The binder covered a surface of Bacillus dUTPase made of an exposed β-strand edge and the helices beside it, where a hydrophobic patch lay among charged side chains. The starting design, a 65-residue minibinder, paired a short strand with that edge and laid two helices over the patch.

Target sequence: MNINKLFKMQESFDERVLKDKGLSREETFQLRILAFIDEVAECMKEWRVFKFWSNDREPRTEVPTGEITVLSDGFEIEVCKNPLLEEYVDGLHFAISLCIDMDVNITLPVAIYCSDVTEQFFEIFALAVQLKNESTAMRADILLSHYLGLGEMLGFKLEEIERAYIEKNQVNHIRQDNGY

Starting binder: GLTEEQLDRIAETGGSELFQRFARARAGLAPDAPEAVRIPLSPKSLKVFRRAMDAYLAELLRRNQ

This is the structural model for those sequences.
């Protein structure tokens, strides 16, 4: 994963949105923490394992779109989407955005994780609230590191996450072009 | 041992550089290693990690005043 490339891409998009809305980084910082928390909750919603009341507790990583792709040998396969990865990447967008505010300078990613996904989600929420209460570069770096750790636990490779981030950043720019 | 230059950089980054060096040292990597750092913890250790890092940073900054 080229983490510096992702930071530059995020900074460019953030500056665009802030300019278009006439807002500053400082005045939106706490709102972006809430947006991060919201996206982590959406990621947890697609993870589904915490839904002890449901018979359907499987992570949503392969959901049919209804589209068909024809392979070179003439075989047809159904195109699938990965909602868990999509929501995970939305959270990564905000985690990086918060690190930019704190002047976090990273050349290599750090992934901090355990074997208990429930505990990982709780710790990420606690770190987000802690960043709101005591905003430092170390806390933002640790938050991002725990969020990348969640990606490892969910079975996503850093290269896969990077590709999904880049794709989503392009979509976000297009939405901004259309008055989103 | 941290040098004065290293301590100044840590102060400027709000402890981010210290965290990065700690992460590499725990993974057995050199300070300038090109590899991604993976830090597996027990669920119990994950729960207290942020407090341990805060205490570690505060201790190092105190010793170098």
């Amino acid at each position: 994963m080229n983490i510096n490339k992702l930071f530059k891409m995020q900074e460019s998009f953030d500056e665009r949105v802030l300019k278009d809305k006439g807002l500053s980084r400082e005045e939106t910082f706490q709102l972006r923490i809430l947006a991060f928390i919201d996206e982590v909750a959406e990621c947890m919603k697609e993870w589904r394992v915490f839904k002890f009341w449901s018979n359907d507790r499987e992570p949503r990583t392969e959901v049919p779109t209804g589209e068909i792709t024809v392979l070179s040998d003439g075989f047809e396969i159904e195109v699938c989407k990965n909602p868990l990865l999509e929501e995970y990447v939305d959270g990564l967008h905000f985690a990086i955005s918060l690190c930019i505010d704190m002047d976090v300078n990273i050349t290599l990613p750090v992934a901090i994780y355990c074997s208990d996904v429930t505990e990982q989600f709780f710790e990420i929420f606690a770190l987000a609230v802690q960043l709101k209460n005591e905003s430092t570069a170390m806390r933002a770096d640790i938050l991002l590191s725990h969020y990348l750790g969640l990606g490892e636990m969910l079975g996503f490779k850093l290269e896969e996450i990077e590709r999904a981030y880049i794709e989503k950043n392009q979509v976000n720019h297009i939405r901004q072009d259309n008055g989103y | 041992g941290l040098t004065e230059e290293q301590l100044d950089r840590i102060a400027e980054t709000g402890g981010s550089e210290l965290f990065q060096r700690f992460a590499r040292a725990r993974a057995g990597l050199a300070p300038d290693a090109p590899e991604a750092v993976r830090i597996p913890l027990s669920p119990k250790s994950l729960k207290v990690f942020r407090r341990a890092m805060d205490a570690y940073l505060a201790e190092l900054l105190r010793r170098n005043q």

Every structure and binding outcome here was computed, and none was measured. Each trial modified the incumbent, the best design up to that point. Residues numbered above 100 belong to the target, and the others named here to the binder.

## Trial 1: Lys47→Arg

Lys47, on the binder's third helix, rested against the target's Glu119. The predicted effect of Lys47→Arg was much weaker binding, so the starting design stayed. The variant could not be placed reliably on the target, leaving the cost of so conservative a substitution unexplained.

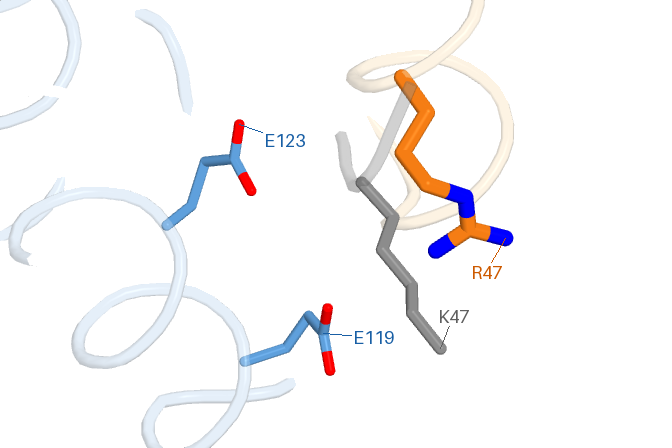
Lys47→Arg overlaid on the incumbent's pose, with the old side chain gray, the new one orange and the target's Glu119 and Glu123 blue. The close-ups each come from a single predicted structure, whose polar contacts are dashed; the discussion ignores those that don't recur across predictions.

## Trial 2: Gln20→Lys

Gln20, on the second helix, hydrogen-bonded to the target's Asp141. The computed effect of Gln20→Lys on binding was unfavorable, and it was dropped. Lysine might seem a natural partner for aspartate, but no dependable pose emerged to show whether they met.

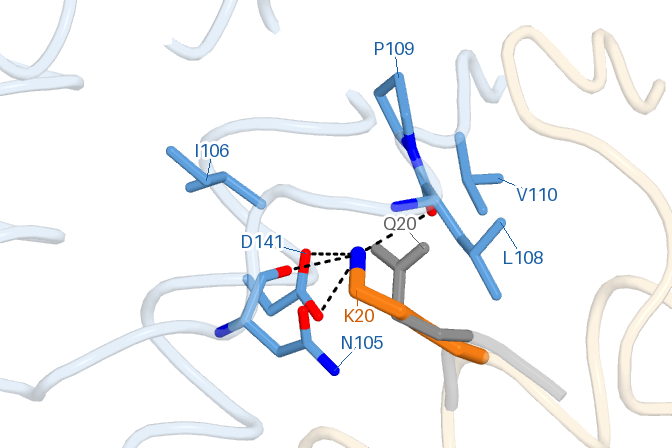
Gln20→Lys, with target residues including Leu108, Val110 and Asp141.

## Trial 3: Positions 16, 19, 37 and 50

This trial combined Ser16→Leu, Phe19→Gln, Val37→Ile and Arg50→Lys. Ser16 had hydrogen-bonded to Asp141, Phe19 lay against Ile112 and Ile142, Val37 paired with the target's strand, and Arg50 formed a salt bridge with Glu123. With all four introduced, modelled binding was far looser, and none was kept. The complex was uncertain. Losing the phenyl ring from the hydrophobic patch was a plausible cause, though not an isolated one.

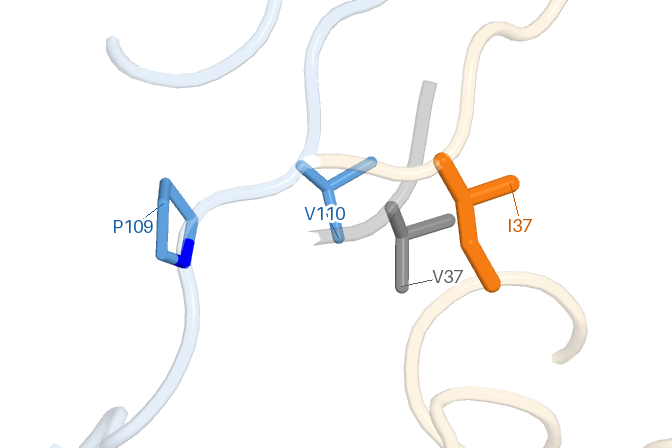
Val37→Ile beside the target's Pro109 and Val110.

## Trial 4: Arg38→Phe

Arg38, on the binder's strand, lay against Tyr113 and formed a salt bridge with Glu152. With the incumbent as baseline, Arg38→Phe lowered predicted affinity and was set aside. There was no trustworthy pose to inspect, but a phenyl ring cannot offer a carboxylate a polar partner, which may have mattered.

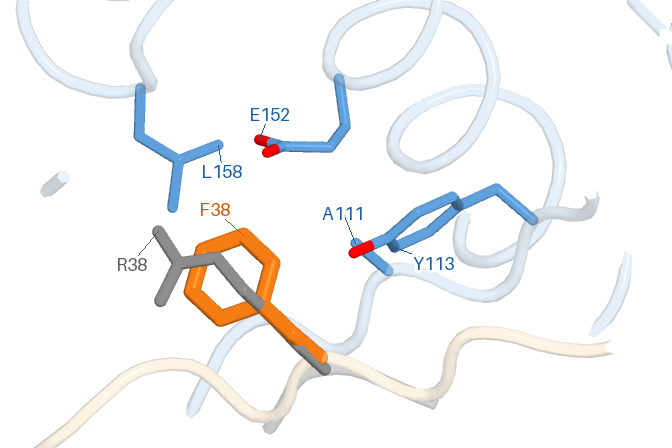
Arg38→Phe with the target's Ala111, Tyr113, Glu152 and Leu158.

## Trial 5: Arg50→Asn

Arg50, on the third helix, touched Leu127 as well as pairing with Glu123. Arg50→Asn was predicted to make a tighter binder, and this variant became the incumbent. Asn50 kept the Leu127 contact and hydrogen-bonded to Gln130, while the binder's Gly14 lost its backbone bond to Met138. The salt bridge was apparently dispensable, perhaps because a short amide costs less to immobilize than a long arginine.

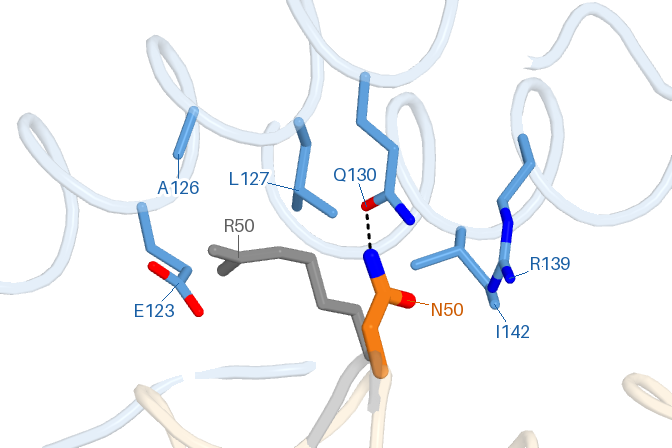
Arg50→Asn, with target residues including Glu123, Leu127 and Gln130.

## Trial 6: Phe19→His

Phe19 reached from the second helix to Val110, Ile112, Asp141, Ile142 and Ser145. The expected effect of Phe19→His was much weaker binding, so phenylalanine stayed. No convincing complex resulted, but the smaller, more polar imidazole probably suited this largely aliphatic site poorly.

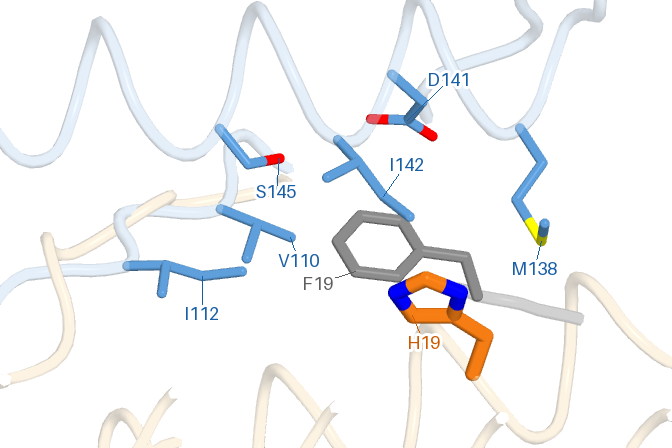
Phe19→His overlaid on the incumbent's pose, near the target's Val110, Ile112 and Ile142.

## Trial 7: Phe19→Tyr

Phe19→Tyr added only a hydroxyl to the ring that occupied that same site. Its computed effect on binding was strongly unfavorable, and it was discarded. The placement was again uncertain. Together with histidine, the result suggested that this pose had little tolerance for a polar group there, although tyrosine's extra length could also have contributed.

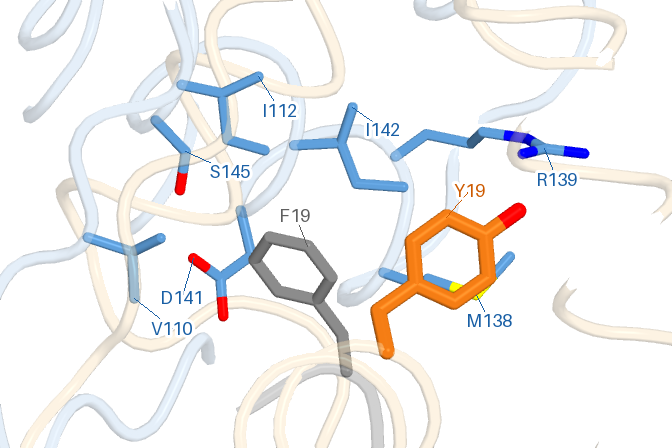
Phe19→Tyr overlaid on the incumbent's pose, near the target's Ile112, Asp141, Ile142 and Ser145.

## Trial 8: Pro31→Ala

Pro31 sat in the loop between the second helix and the strand, with no lasting target contact. Introducing Pro31→Ala gave far tighter predicted binding, and it joined Asn50 in the incumbent.

Ala31 made no lasting contact either, but the binder shifted on the target. Its Phe22 now met Val110, Asp141 and Ile142, while Phe19 left Ile112 and Ser16 let go of Ala137 and Asp141. Proline restricts the backbone, so removing it may have let the loop seat the second helix differently.

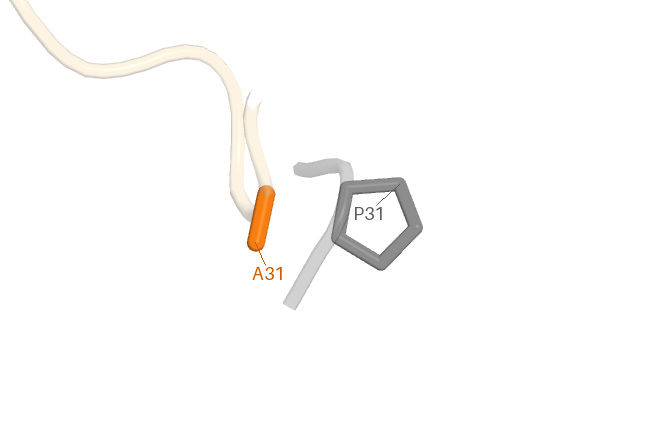
Pro31→Ala, with the old binder overlaid on the new pose and no target residue near enough to draw.

## Trial 9: Leu57→Glu

Leu57, on the third helix, leaned on Met138 and Arg139. Against the incumbent, Leu57→Glu left computed affinity about at baseline and was not adopted. Glu57 still touched Met138 and gained a hydrogen bond to Thr136, but came close to Glu134. The new bond and the charge repulsion may have cancelled.

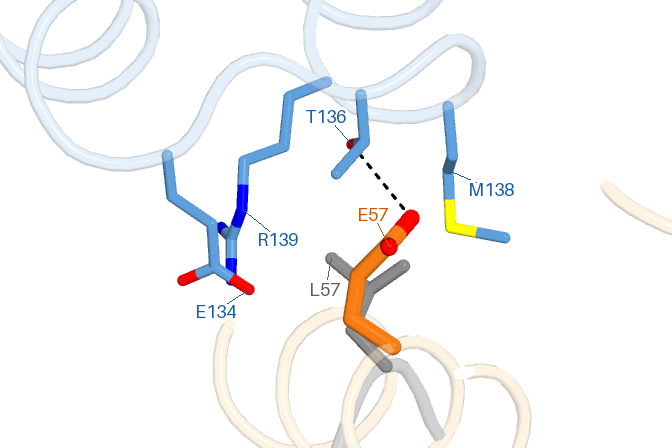
Leu57→Glu with the target's Glu134, Thr136, Met138 and Arg139.

## Trial 10: Arg38→Phe

In the current incumbent, Arg38 both lay against and hydrogen-bonded to Tyr113, and still paired with Glu152. On this background, Arg38→Phe was predicted to make a far looser binder, and arginine remained. Phe38 touched Ala111, Tyr113, Glu152 and Leu158, and the binder's Leu46 reached His146. The added packing apparently could not repay the lost polar bonds.

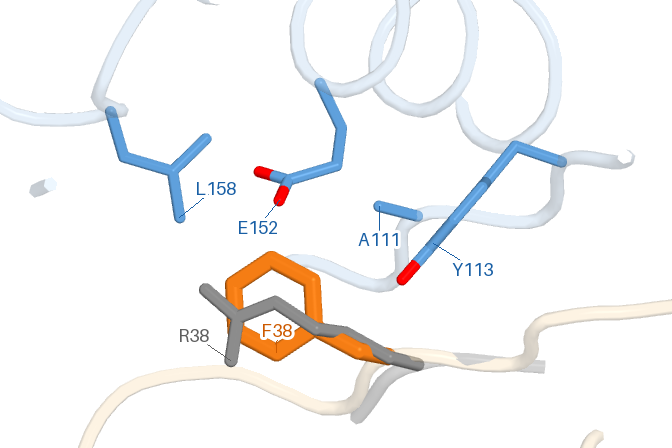
Arg38→Phe among the target's Ala111, Tyr113, Glu152 and Leu158.

## Trial 11: Phe49→Glu

Phe49, on the third helix, covered Ile112 and Ile142. The modelled effect of Phe49→Glu was much weaker binding, and it was rejected. The variant had no reliable pose. Presumably a carboxylate would have had to shed water against these isoleucines with nothing to offset its charge.

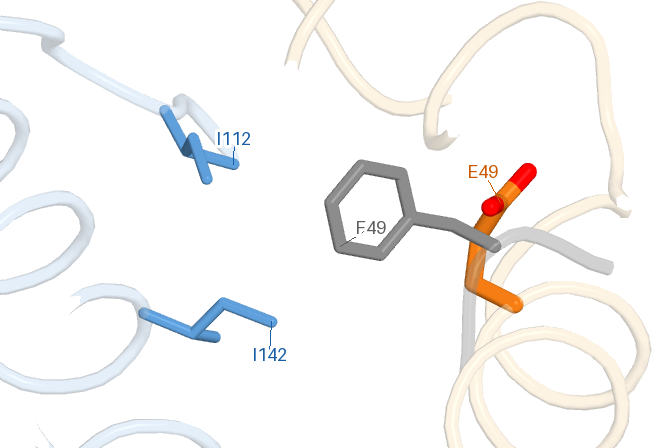
Phe49→Glu with the target's Ile112 and Ile142.

## Trial 12: Positions 2, 19, 26 and 46

Leu2→Phe, Phe19→Tyr, Arg26→Met and Leu46→Tyr came together. Leu2 and Phe19 had touched Met138, and Leu46 met Cys114 and Glu123. Arg26, on the second helix, lay along Ile106 and Val110, bonded to the Leu108 backbone and formed a salt bridge with Asp141. The predicted effect on binding was strongly unfavorable, and the incumbent stood. Methionine could not replace those polar bonds, but with four changes and no credible complex, the blame could not be assigned.

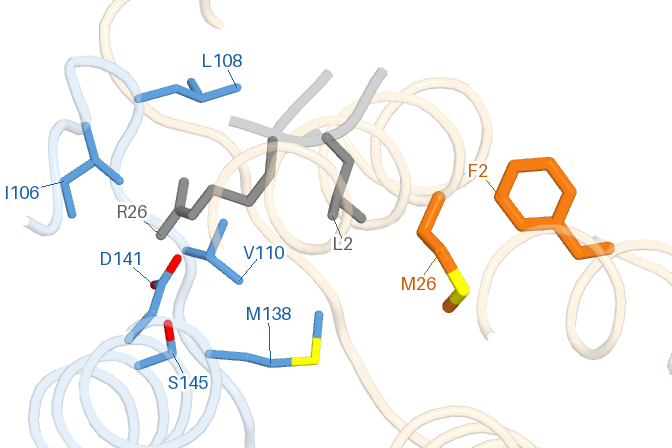
Arg26→Met and Leu2→Phe overlaid on the incumbent's pose, with target residues including Leu108, Met138 and Asp141.

## Trial 13: Positions 26, 37, 46 and 54

The substitutions were Arg26→Leu, Val37→Met, Leu46→Asp and Asp54→Ala. Arg26 and Asp54 had formed salt bridges with Asp141 and Arg139 respectively, Val37 touched Leu108, and Leu46 lay against Glu123. With these introduced, modelled binding was far looser, and none was retained. No pose was dependable. Removing the salt bridges and putting an acid near Glu123 could each have contributed.

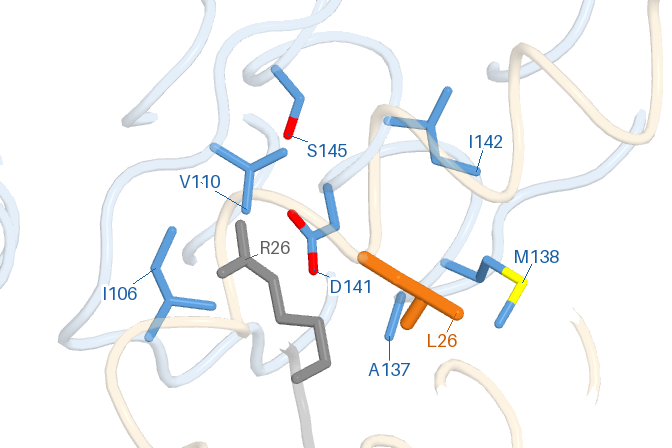
Arg26→Leu overlaid on the incumbent's pose, with target residues including Ile106, Val110 and Asp141.

## Trial 14: Positions 30, 31, 40 and 50

Ala30→Pro and Pro40→Phe accompanied two reversions, Ala31→Pro and Asn50→Arg. Ala30 had grazed Leu108, Pro40 brushed Tyr113, Ala31 had no steady partner, and Asn50 now hydrogen-bonded to Glu123. Relative to the incumbent, the set sharply lowered predicted affinity and was dropped.

Phe40 lay against Tyr113, Arg50 regained its salt bridge to Glu123, and neither proline held a contact. The pose shifted, returning Phe19 to Ile112 and taking Phe22 off Val110 and Asp141. This partial return to the earlier arrangement fitted a role for the loop, without isolating it.

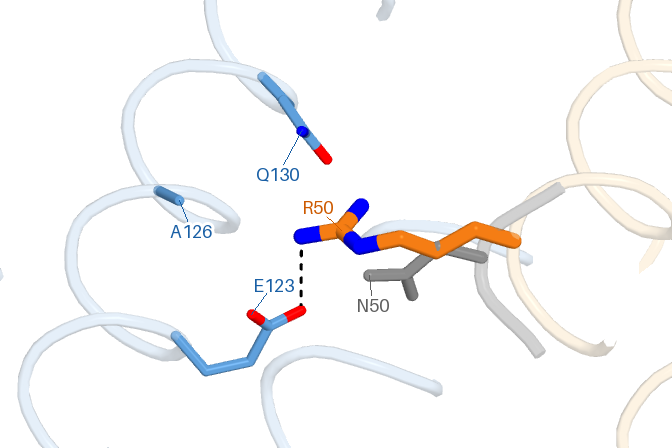
Asn50→Arg with the target's Glu123, Ala126 and Gln130.

## Trial 15: Positions 13, 18, 33 and 61

Thr13→Ile, Leu18→Lys and Leu61→Glu altered the first, second and third helices respectively, and Ala33→Pro the loop before the strand. None of the old residues touched the target consistently. Together the substitutions were predicted to make a tighter binder, and all four entered the incumbent. The new residues also lacked steady contacts, and the binder's Ile39 lost touch with Ile112, so the interface did not explain the gain.

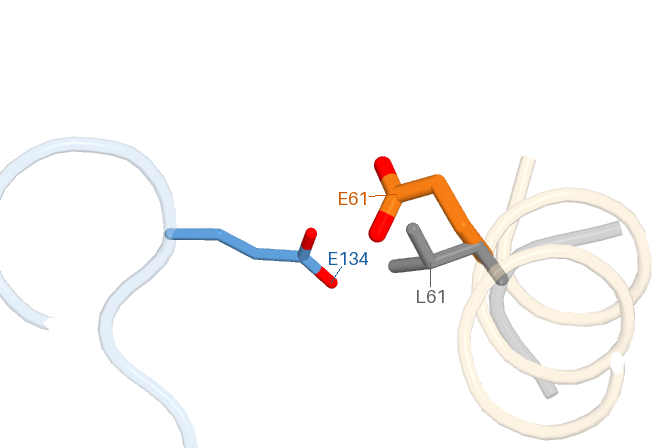
Leu61→Glu with the target's Glu134.

## Trial 16: Leu46→Phe

Leu46, early in the third helix, sat against Cys114, Glu119 and Glu123. The expected effect of Leu46→Phe was weaker binding, so leucine stayed. The ring reached Ile112, Tyr113, Cys114, Gln120, Glu123 and His146, and the binder's strand gained some packing. However, Phe19 left Met138, and the hydrogen bonds from Gly1 to Asn105 and Arg38 to Tyr113 disappeared. Accommodating the larger side chain may have strained the fit elsewhere.

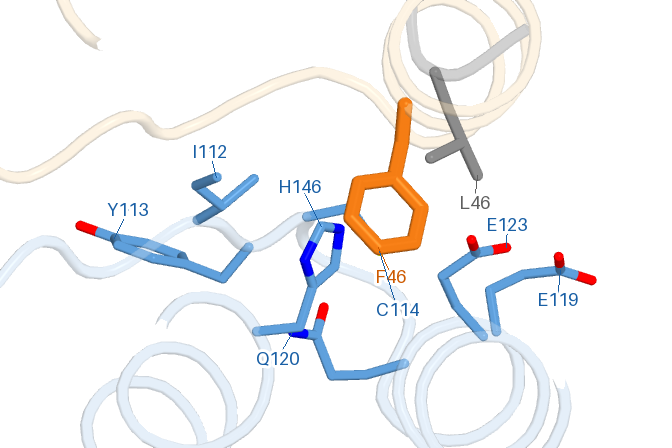
Leu46→Phe, with target residues including Cys114, Glu119, Glu123 and His146.

## Trial 17: Arg26→Lys

Arg26→Lys preserved the charge of the residue that spanned Ile106, Val110, Asp141 and the Leu108 backbone. Its computed effect on binding was strongly unfavorable, and arginine was retained. Lys26 kept the salt bridge, the backbone bond and the Val110 contact, but missed Ile106. Although Phe22 gained packing, Gly1 and Leu2 lost their partners and Arg38 its bond to Tyr113. Arginine's reach and flat guanidinium therefore seemed to matter beyond charge alone.

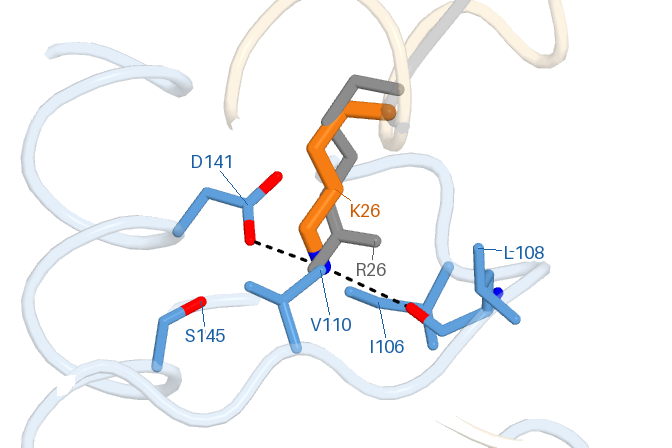
Arg26→Lys, with target residues including Ile106, Leu108, Val110 and Asp141.

## Trial 18: Arg38→His

Arg38 still engaged Tyr113 and Glu152. With Arg38→His introduced, predicted binding held about steady, and the incumbent was unchanged. His38 lay against Tyr113 and hydrogen-bonded to Glu152. Set beside phenylalanine, this suggested that the glutamate needed a polar partner, though not necessarily a salt bridge.

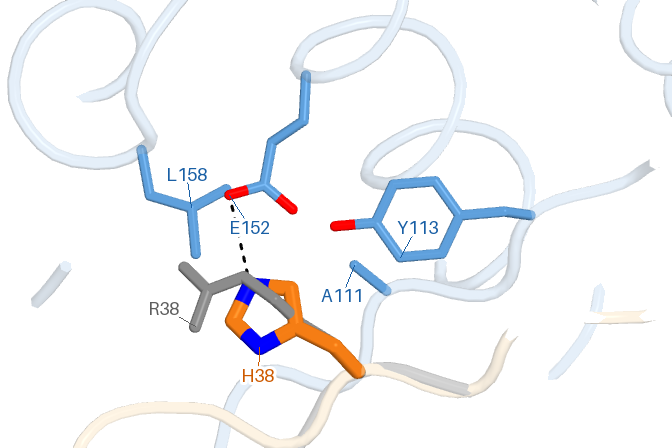
Arg38→His with the target's Ala111, Tyr113, Glu152 and Leu158.

## The final design

The best design came from trial 15 and carried Thr13→Ile, Leu18→Lys, Pro31→Ala, Ala33→Pro, Arg50→Asn and Leu61→Glu. It was predicted to bind far better than the starting design, with a confidently modelled interface.

Final binder: GLTEEQLDRIAEIGGSEKFQRFARARAGLAADPPEAVRIPLSPKSLKVFNRAMDAYLAELERRNQ

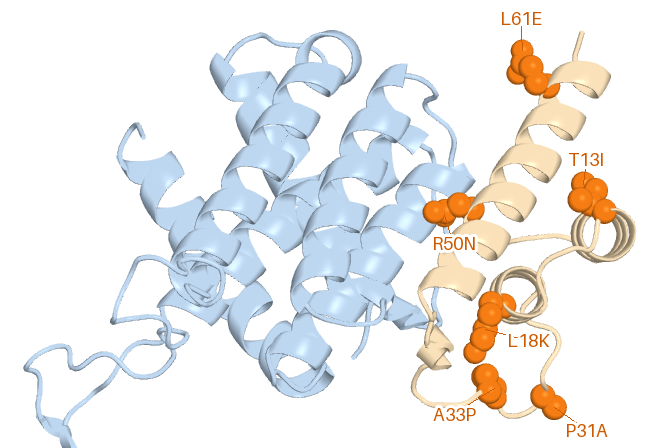
The final complex, with the target pale blue, the binder pale orange and side chains that differ from the start as orange spheres.

## What the target wants from a binder

The predictions favored a binder whose backbone at Val37, Ile39 and Leu41 paired with the target from Pro109 to Ser115. Beside that strand they favored hydrophobic cover, with Phe22 and Phe49 over Val110, Ile112 and Ile142, and Phe19 and Met53 against Met138. Leucine was preferred to phenylalanine at position 46, whereas position 57 tolerated glutamate.

Around the patch, the favored design placed arginine at position 26 against Asp141, a hydrogen-bonding arginine or histidine at 38 against Glu152, and asparagine at 50 against Glu123. It also retained Asp54 opposite Arg139, though that pair was never tested alone. Away from the interface, alanine in place of proline at 31 gave the largest predicted gain.

The predictions argued against polar replacements for Phe19 or Phe49, a purely hydrophobic ring at 38, and treating lysine and arginine as interchangeable at 26 or 47. Nor did they reward broader packing at 38 or 46 when it came with the loss of polar bonds.